# Substitutions in a nanobody against a GIY-YIG nuclease family protein

The surface this nanobody covers is a patch of β-strands, edged by helices and loops, on a GIY-YIG nuclease family protein from a Bacteroidia bacterium. All structures and changes in binding here come from computational prediction, with nothing measured at the bench.

Target: MGWLYILYSKKADRFYIGSTAYPVEQRLRKHLTNHRGYTSRFKDWVIAYKELYGTYNEARKREMELKRSKDR

Starting nanobody: EVQLVESGGGLVQAGGFLRLSCELRGSTFSNSIMAWFRQAPGKEREFVAGMTLSGNNVEFVKGRFTISRDNAKSTVYLQMSSLKPEDTAIYFCARAVRSSSSDSTFPPDYWGRGTQVTVSS

Here is the predicted structure of the unmutated complex.
């Protein structure tokens, strides 16, 4: 089981897309406390969207598709 | 050129319902984020709801609001229920795509002109 998720930060004025095998709320706490990476620069990230997939690999594949910017 | 055209705003009594529409014109409906924001008089613009644009047509519930898409019409919807006077604002549709300058982030790159929602008591 896996999740595709979107976070939004008003301070950053940006969305963030990720995937996780764990509850998205648990993953959000890691983003807020991790002192490395872009998301740790702001504390106002909120869950904007989440979508359940049968496996983590399916959710990650979807994340990768959205991040490629390749579209026809 | 890319255009986002909002519609469906208006005046409604508290407790009422409205459905806002945002049509993407001048571009293919692609793997990106579509989002609704709102700005009340004297306040900063705030995020309301968002979703990805591709895949099956689905709904996502966020509080009293539901965001959905119709891929065949290149349109996203915001279904607003149990409206309150504090929901009064101009509602904007935005598209966000991945920035080449940011790892895993998607800044808004196109905005609609907005549609007014007014909720009277």

Numbering runs sequentially along each chain, without an antibody numbering scheme. Every substitution is in the nanobody, and each candidate is built on and compared with the running best, initially the starting design.

## 1. T105F

Thr105, in CDR3, rests against target Arg14 and Tyr38. Could T105F weaken the interaction with the target?

Result: Yes, it is predicted to weaken it. Phe105 leaves Arg14 and lies against target Tyr16, Tyr38, Thr39 and Trp45. It touches more of the target, but a large, rigid ring may fit this site awkwardly.

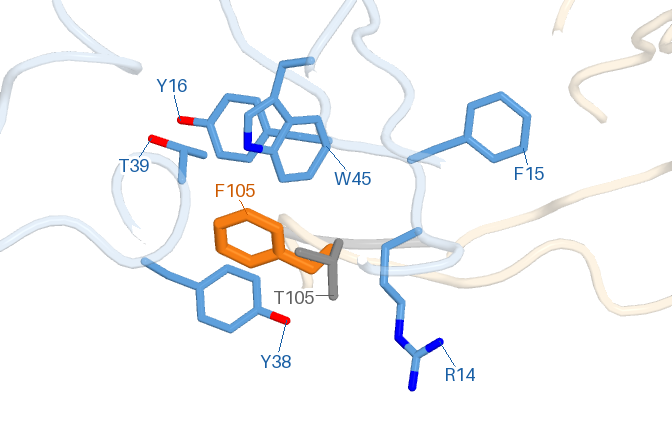
T105F near target Arg14, Tyr16, Tyr38 and Trp45, with the old side chain gray, the new one orange and target residues blue. Throughout, dashed lines are the polar contacts of just the one model drawn; the text follows the consensus of the predictions, so the two can differ.

## 2. F106A

Phe106, in CDR3, makes a backbone-to-backbone hydrogen bond with target Phe15 and packs against Phe15, Ile17, Leu66 and Lys67. Does F106A compromise recognition of the target?

Result: Yes, predicted recognition suffers severely. The candidate has no reliable placement on the target. Alanine can still form backbone bonds, so the likely cause is the loss of the ring's hydrophobic packing.

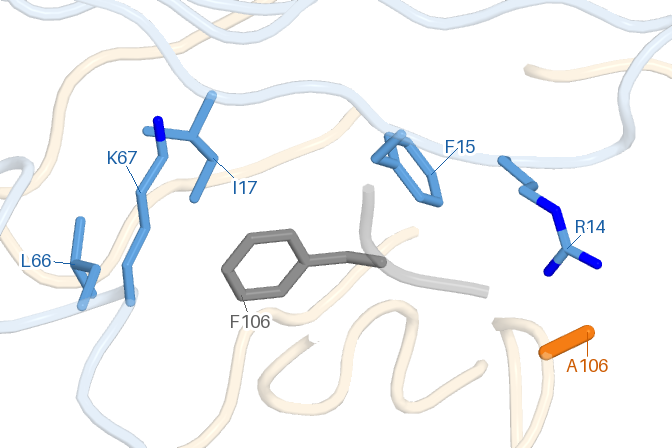
F106A laid onto the earlier design's pose, beside target Phe15, Ile17, Leu66 and Lys67.

## 3. S102Y/S104W

In CDR3, Ser102 has no lasting target contact, while Ser104 touches target Tyr16 and Lys67 and hydrogen-bonds to the latter. Does S102Y/S104W confer improved recognition of the target?

Result: No, predicted recognition is far worse. The nanobody docks differently, with Tyr102 unengaged and Trp104 only grazing target Tyr8 and Val46. Tryptophan may be too bulky for the serine's site, though either substitution could be responsible.

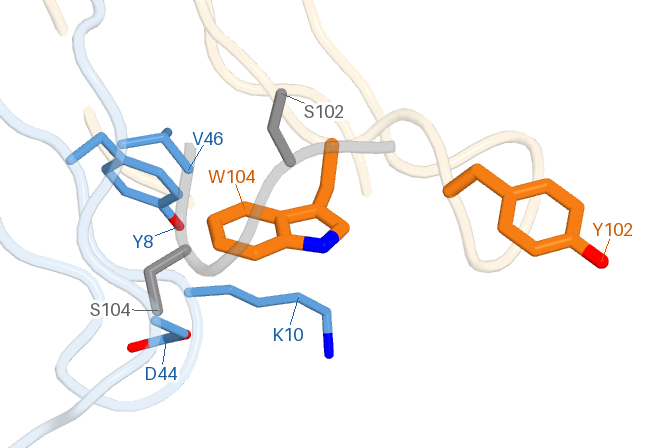
S102Y/S104W near target Tyr8, Lys10, Asp44 and Val46, with the old binder laid onto the new pose.

## 4. A96I

Ala96, at the base of CDR3, sits against target Phe15. Does A96I cost us anything in binding to the target?

Result: Yes, much of the predicted binding is lost. No dependable complex emerges. A branched side chain probably lacks room where a methyl group already meets the target's ring.

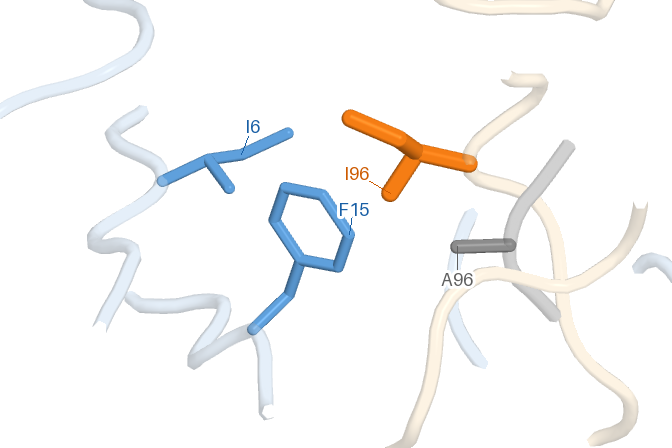
A96I beside target Ile6 and Phe15.

## 5. S30A

Ser30, in CDR1, makes no persistent contact with the target. Assess whether the S30A variant is likely to gain or lose affinity.

Result: Likely neither; predicted affinity holds. Ala30 also stays clear of the target, suggesting that the hydroxyl contributes little. The running best is unchanged.

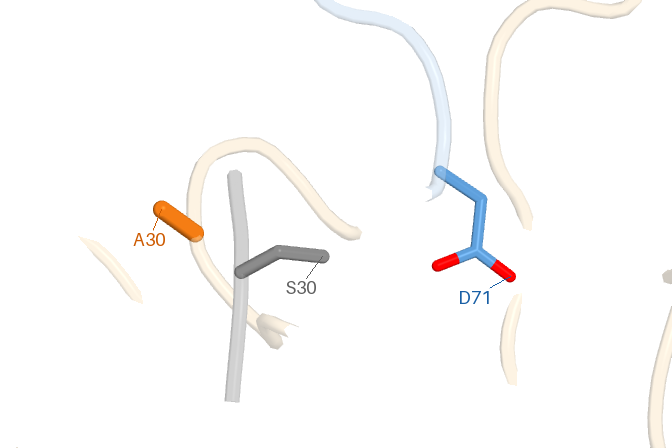
S30A with target Asp71.

## 6. F106E

The ring of nanobody Phe106 lies among target Phe15, Ile17, Leu66 and Lys67. Could F106E weaken the interaction?

Result: Yes, it is expected to weaken it greatly. As with alanine, the complex cannot be modelled with confidence. Although Lys67 offers a positive charge, glutamate probably cannot replace the ring in these largely nonpolar surroundings.

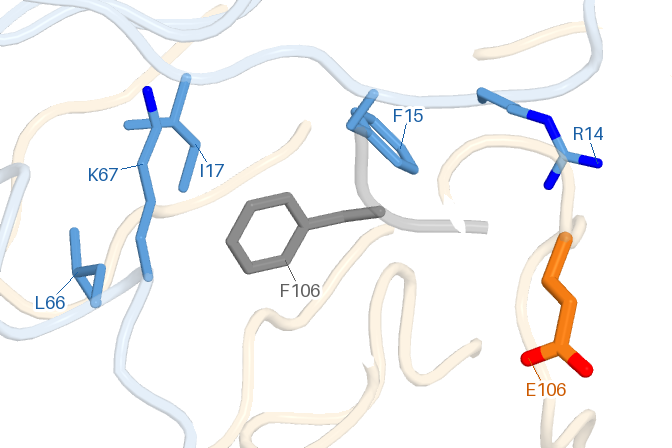
F106E laid onto the earlier design's pose, beside target Phe15, Ile17, Leu66 and Lys67.

## 7. N31T

Asn31, in CDR1, hydrogen-bonds to target Arg62 and touches Leu66. Does N31T compromise recognition of the target?

Result: Yes, predicted recognition falls sharply. Thr31 gives up both partners and leans on target Ser69. In this pose, the shorter, branched side chain seems unable to reproduce the amide's bond to the helix.

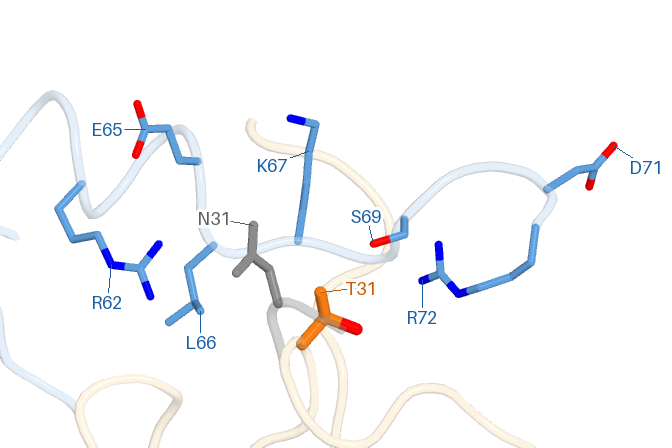
N31T near target Arg62, Leu66 and Ser69.

## 8. S99R/P107R

In CDR3, Ser99 has no regular partner on the target, and Pro107 packs against target Arg14. Does S99R/P107R confer improved recognition?

Result: No; predicted recognition is about the same. Arg99 remains unengaged, and Arg107 lies along Arg14 despite their like charges. The pose shifts, giving nanobody Arg45 a salt bridge to target Asp13 while nanobody Ile33 leaves target Ile6 and Ile17. Gains and losses may cancel, and the starting design remains the running best.

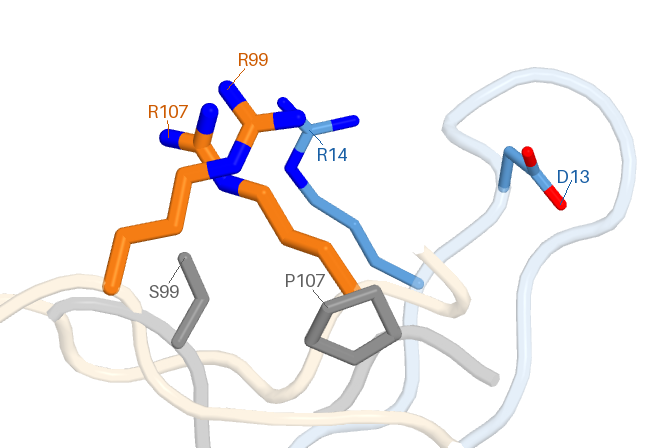
S99R/P107R near target Asp13 and Arg14.

## 9. A96G/S104D

In CDR3, Ala96 touches target Phe15, and Ser104 contacts target Tyr16 and hydrogen-bonds to Lys67. Does A96G/S104D cost us anything in binding?

Result: Yes, the predicted loss is large. No trustworthy pose is found. Glycine removes a packing methyl and may loosen the loop, while aspartate brings charge into a close contact. Their effects cannot be separated.

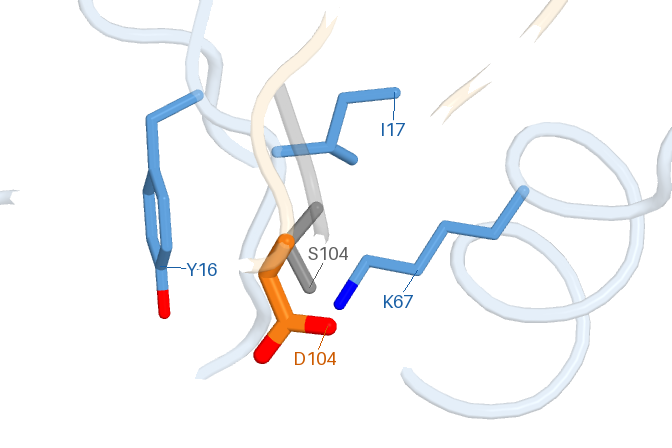
S104D beside target Tyr16, Ile17 and Lys67.

## 10. V58I/P108F

Val58, in CDR2, only brushes target Tyr49, and Pro108, in CDR3, only brushes target Asp13 and Phe15. Assess whether the V58I/P108F variant is likely to gain or lose affinity.

Result: Likely to gain affinity, by prediction, and it becomes the running best. Ile58 packs against target Tyr49, Arg62 and Leu66. Phe108 meets target Tyr8, Asp13, Arg14 and Phe15, and its backbone hydrogen-bonds to that of Asp13. The pose shifts, drawing nanobody Ile33 off target Ile6 and Ile17 and bringing nanobody Phe60 onto Ile6. Both larger side chains plausibly fill unused space, though this candidate cannot divide the credit.

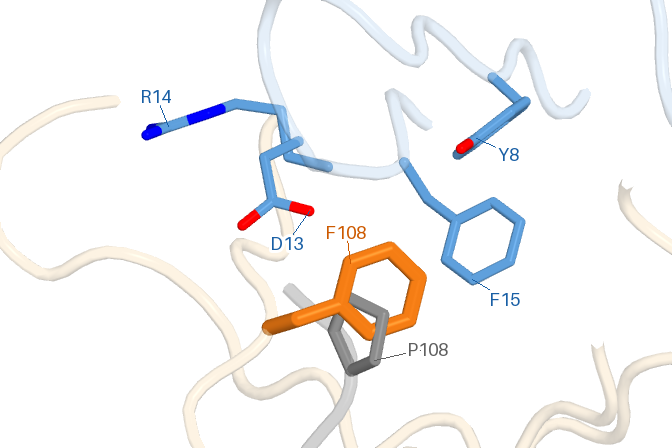
P108F beside target Tyr8, Asp13, Arg14 and Phe15.

## 11. N57S

Asn57, in CDR2 next to the new Ile58, makes only glancing contact with target Arg62. Could N57S weaken the interaction?

Result: Yes, the modelled interaction weakens. Ser57 holds no target contact, and the nanobody adopts a different pose. So faint a contact hardly explains this; asparagine may help shape the loop.

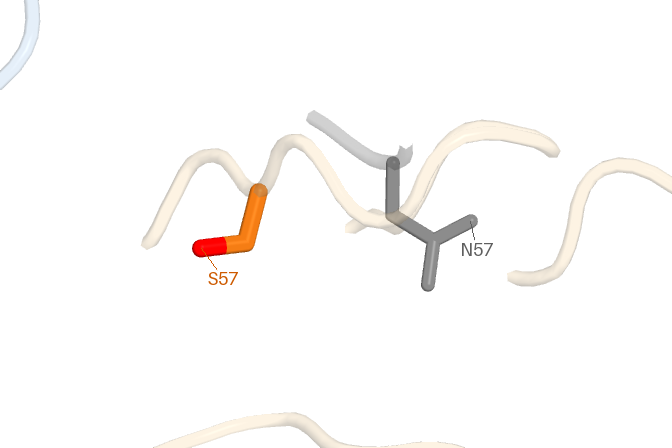
N57S, with the old binder laid onto the new pose and no target residue close enough to draw.

## 12. P107K

Pro107, in CDR3, still rests on target Arg14. Does P107K compromise recognition of the target?

Result: No, predicted recognition improves, and P107K joins the running best. Lys107 packs along Arg14, placing like charges close together. In the framework, Phe37 regains target Phe15 and Arg45 reaches target Tyr8, while nanobody Asn31 and Asn56 lose hydrogen bonds. The contacts offer no clear explanation. Removing proline may let CDR3 settle better beside Phe108, which was absent when arginine here, paired with S99R, brought no gain.

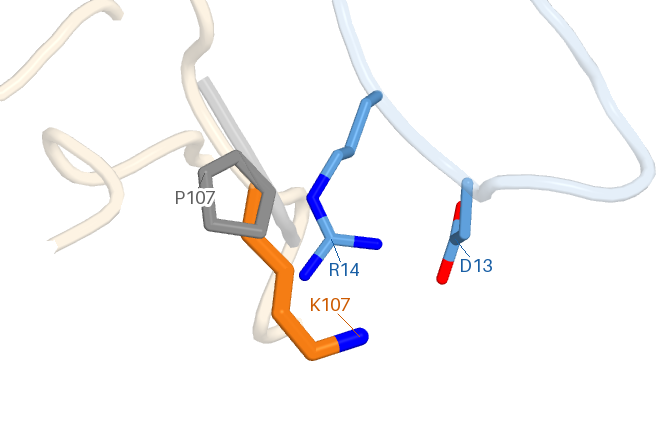
P107K near target Asp13 and Arg14.

## 13. F108I

Phe108, in CDR3, packs against target Tyr8, Asp13, Arg14 and Phe15 and shares a backbone hydrogen bond with Asp13. Does F108I confer improved recognition?

Result: No, predicted recognition worsens. Ile108 keeps the backbone bond and the contacts with Asp13 and Phe15, but misses Tyr8 and Arg14. Nanobody Arg45 also leaves Tyr8. Hydrophobicity alone seems insufficient without the ring's reach.

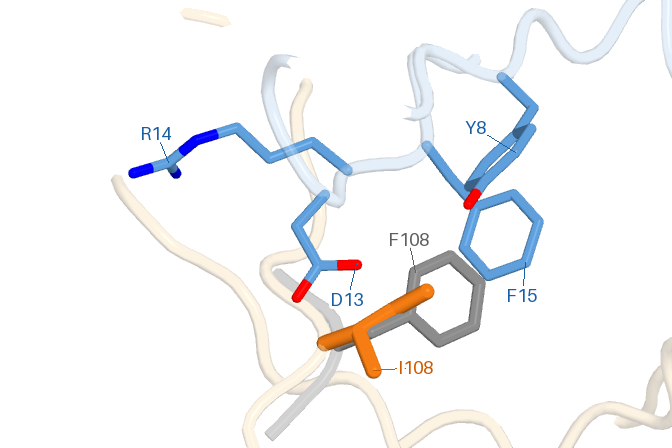
F108I beside target Tyr8, Asp13, Arg14 and Phe15.

## 14. N56A

Asn56, in CDR2, lightly touches target Glu65 and Arg68. Does N56A cost us anything in binding?

Result: No cost is predicted; binding holds. Ala56 makes no lasting target contact, so the amide appears dispensable here. With nothing gained, the running best keeps Asn56.

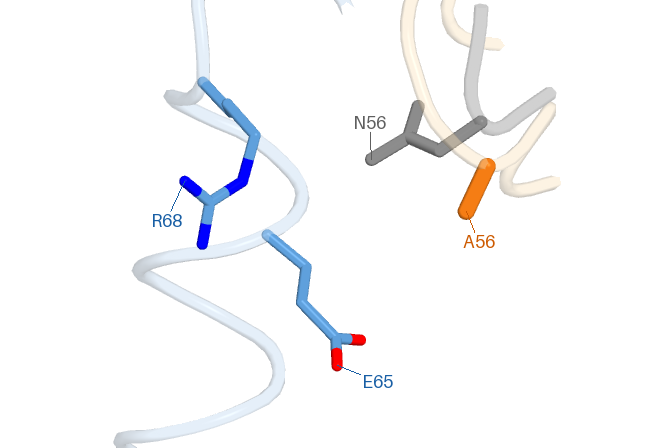
N56A near target Glu65 and Arg68.

## 15. F108T

Nanobody Phe108 spans target Tyr8, Asp13, Arg14 and Phe15. Assess whether the F108T variant is likely to gain or lose affinity.

Result: Likely to lose affinity, and by a wide predicted margin. Thr108 keeps the backbone bond to Asp13 and adds a side-chain bond to the same residue's backbone. Like isoleucine, it touches Phe15 but misses Tyr8 and Arg14. The extra hydrogen bond apparently cannot repay the lost nonpolar surface.

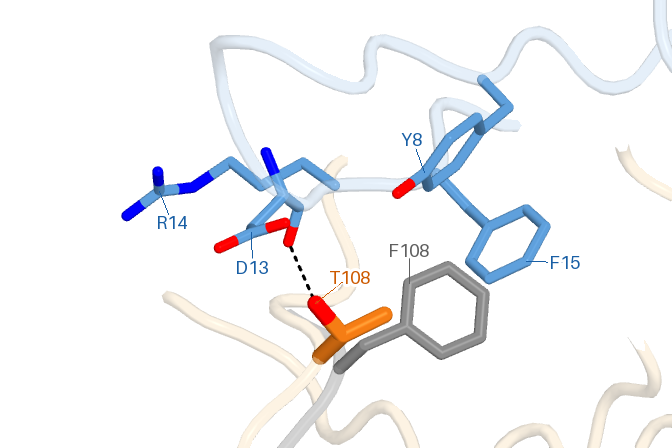
F108T beside target Tyr8, Asp13, Arg14 and Phe15.

## 16. N31S

In the running best, CDR1's Asn31 touches target Ser69 and hydrogen-bonds to its backbone. Could N31S weaken the interaction?

Result: Unlikely; the predicted interaction stays similar, and Asn31 is retained. Ser31 only skims Ser69. The contrast with N31T may reflect context, since Asn31 has already left target Arg62 and Leu66, or it may reflect threonine's branching.

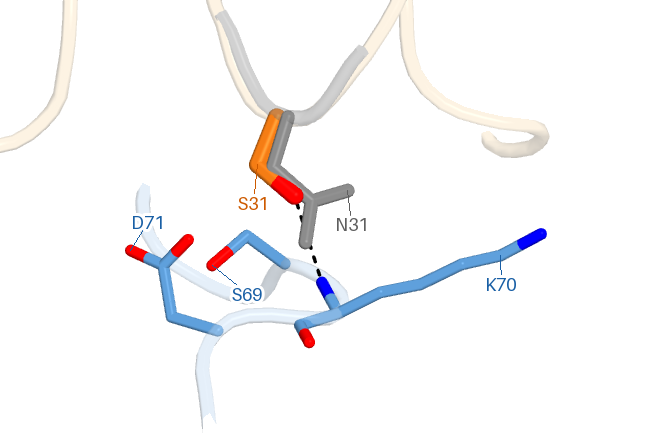
N31S near target Ser69, Lys70 and Asp71.

## 17. T105L

Thr105, in CDR3, now contacts target Arg14, Tyr16 and Tyr38. Does T105L compromise recognition of the target?

Result: No, predicted recognition improves, making this the running best. Leu105 leaves Arg14 and packs against both tyrosines. Nanobody Arg98 also eases away from the like-charged side chain of target Lys67. Leucine may suit the aromatic surface better than polar threonine or rigid phenylalanine, although T105F was tried on the starting design.

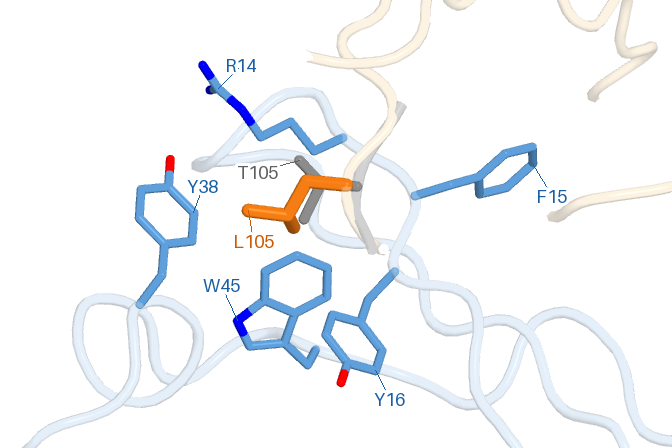
T105L beside target Arg14, Tyr16 and Tyr38.

## The best design

The overall best carries V58I/T105L/P107K/P108F. It is predicted to bind far better than the starting design, and its interface is modelled with confidence.

Final nanobody: EVQLVESGGGLVQAGGFLRLSCELRGSTFSNSIMAWFRQAPGKEREFVAGMTLSGNNIEFVKGRFTISRDNAKSTVYLQMSSLKPEDTAIYFCARAVRSSSSDSLFKFDYWGRGTQVTVSS

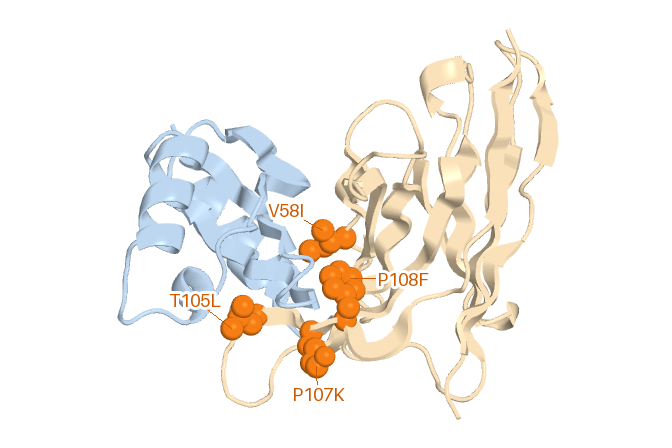
The whole final complex, with the target pale blue, the nanobody pale orange and side chains that differ from the start as orange spheres.

## What this target wants

The predictions favor a CDR3 that runs along target Asp13 to Ile17, with backbone hydrogen bonds from nanobody positions 104, 106 and 108. They favor phenylalanine at 106, against target Ile17 and Lys67, and at 108, reaching target Tyr8, Arg14 and Phe15. Leucine at 105 suits target Tyr16 and Tyr38. Lysine at 107 is favored alongside Phe108, despite the neighboring positive charge.

Outside CDR3, nanobody Phe37, Phe47 and Phe60 cover the strands, though none was varied. Ile58 supplies nonpolar packing against the helix bearing target Leu66, but its benefit was never isolated.

The predictions argue against small or acidic residues at 106, smaller branched residues at 108, and added bulk at 96. They support keeping Asn57, as well as Asn31 when it bonds to target Arg62. Phe105 and replacements for Ser104 also fare poorly, although the latter were tried only in pairs. Positions 30 and 56 tolerate alanine. Throughout, the fit of a side chain appears to matter more than how many target residues it touches.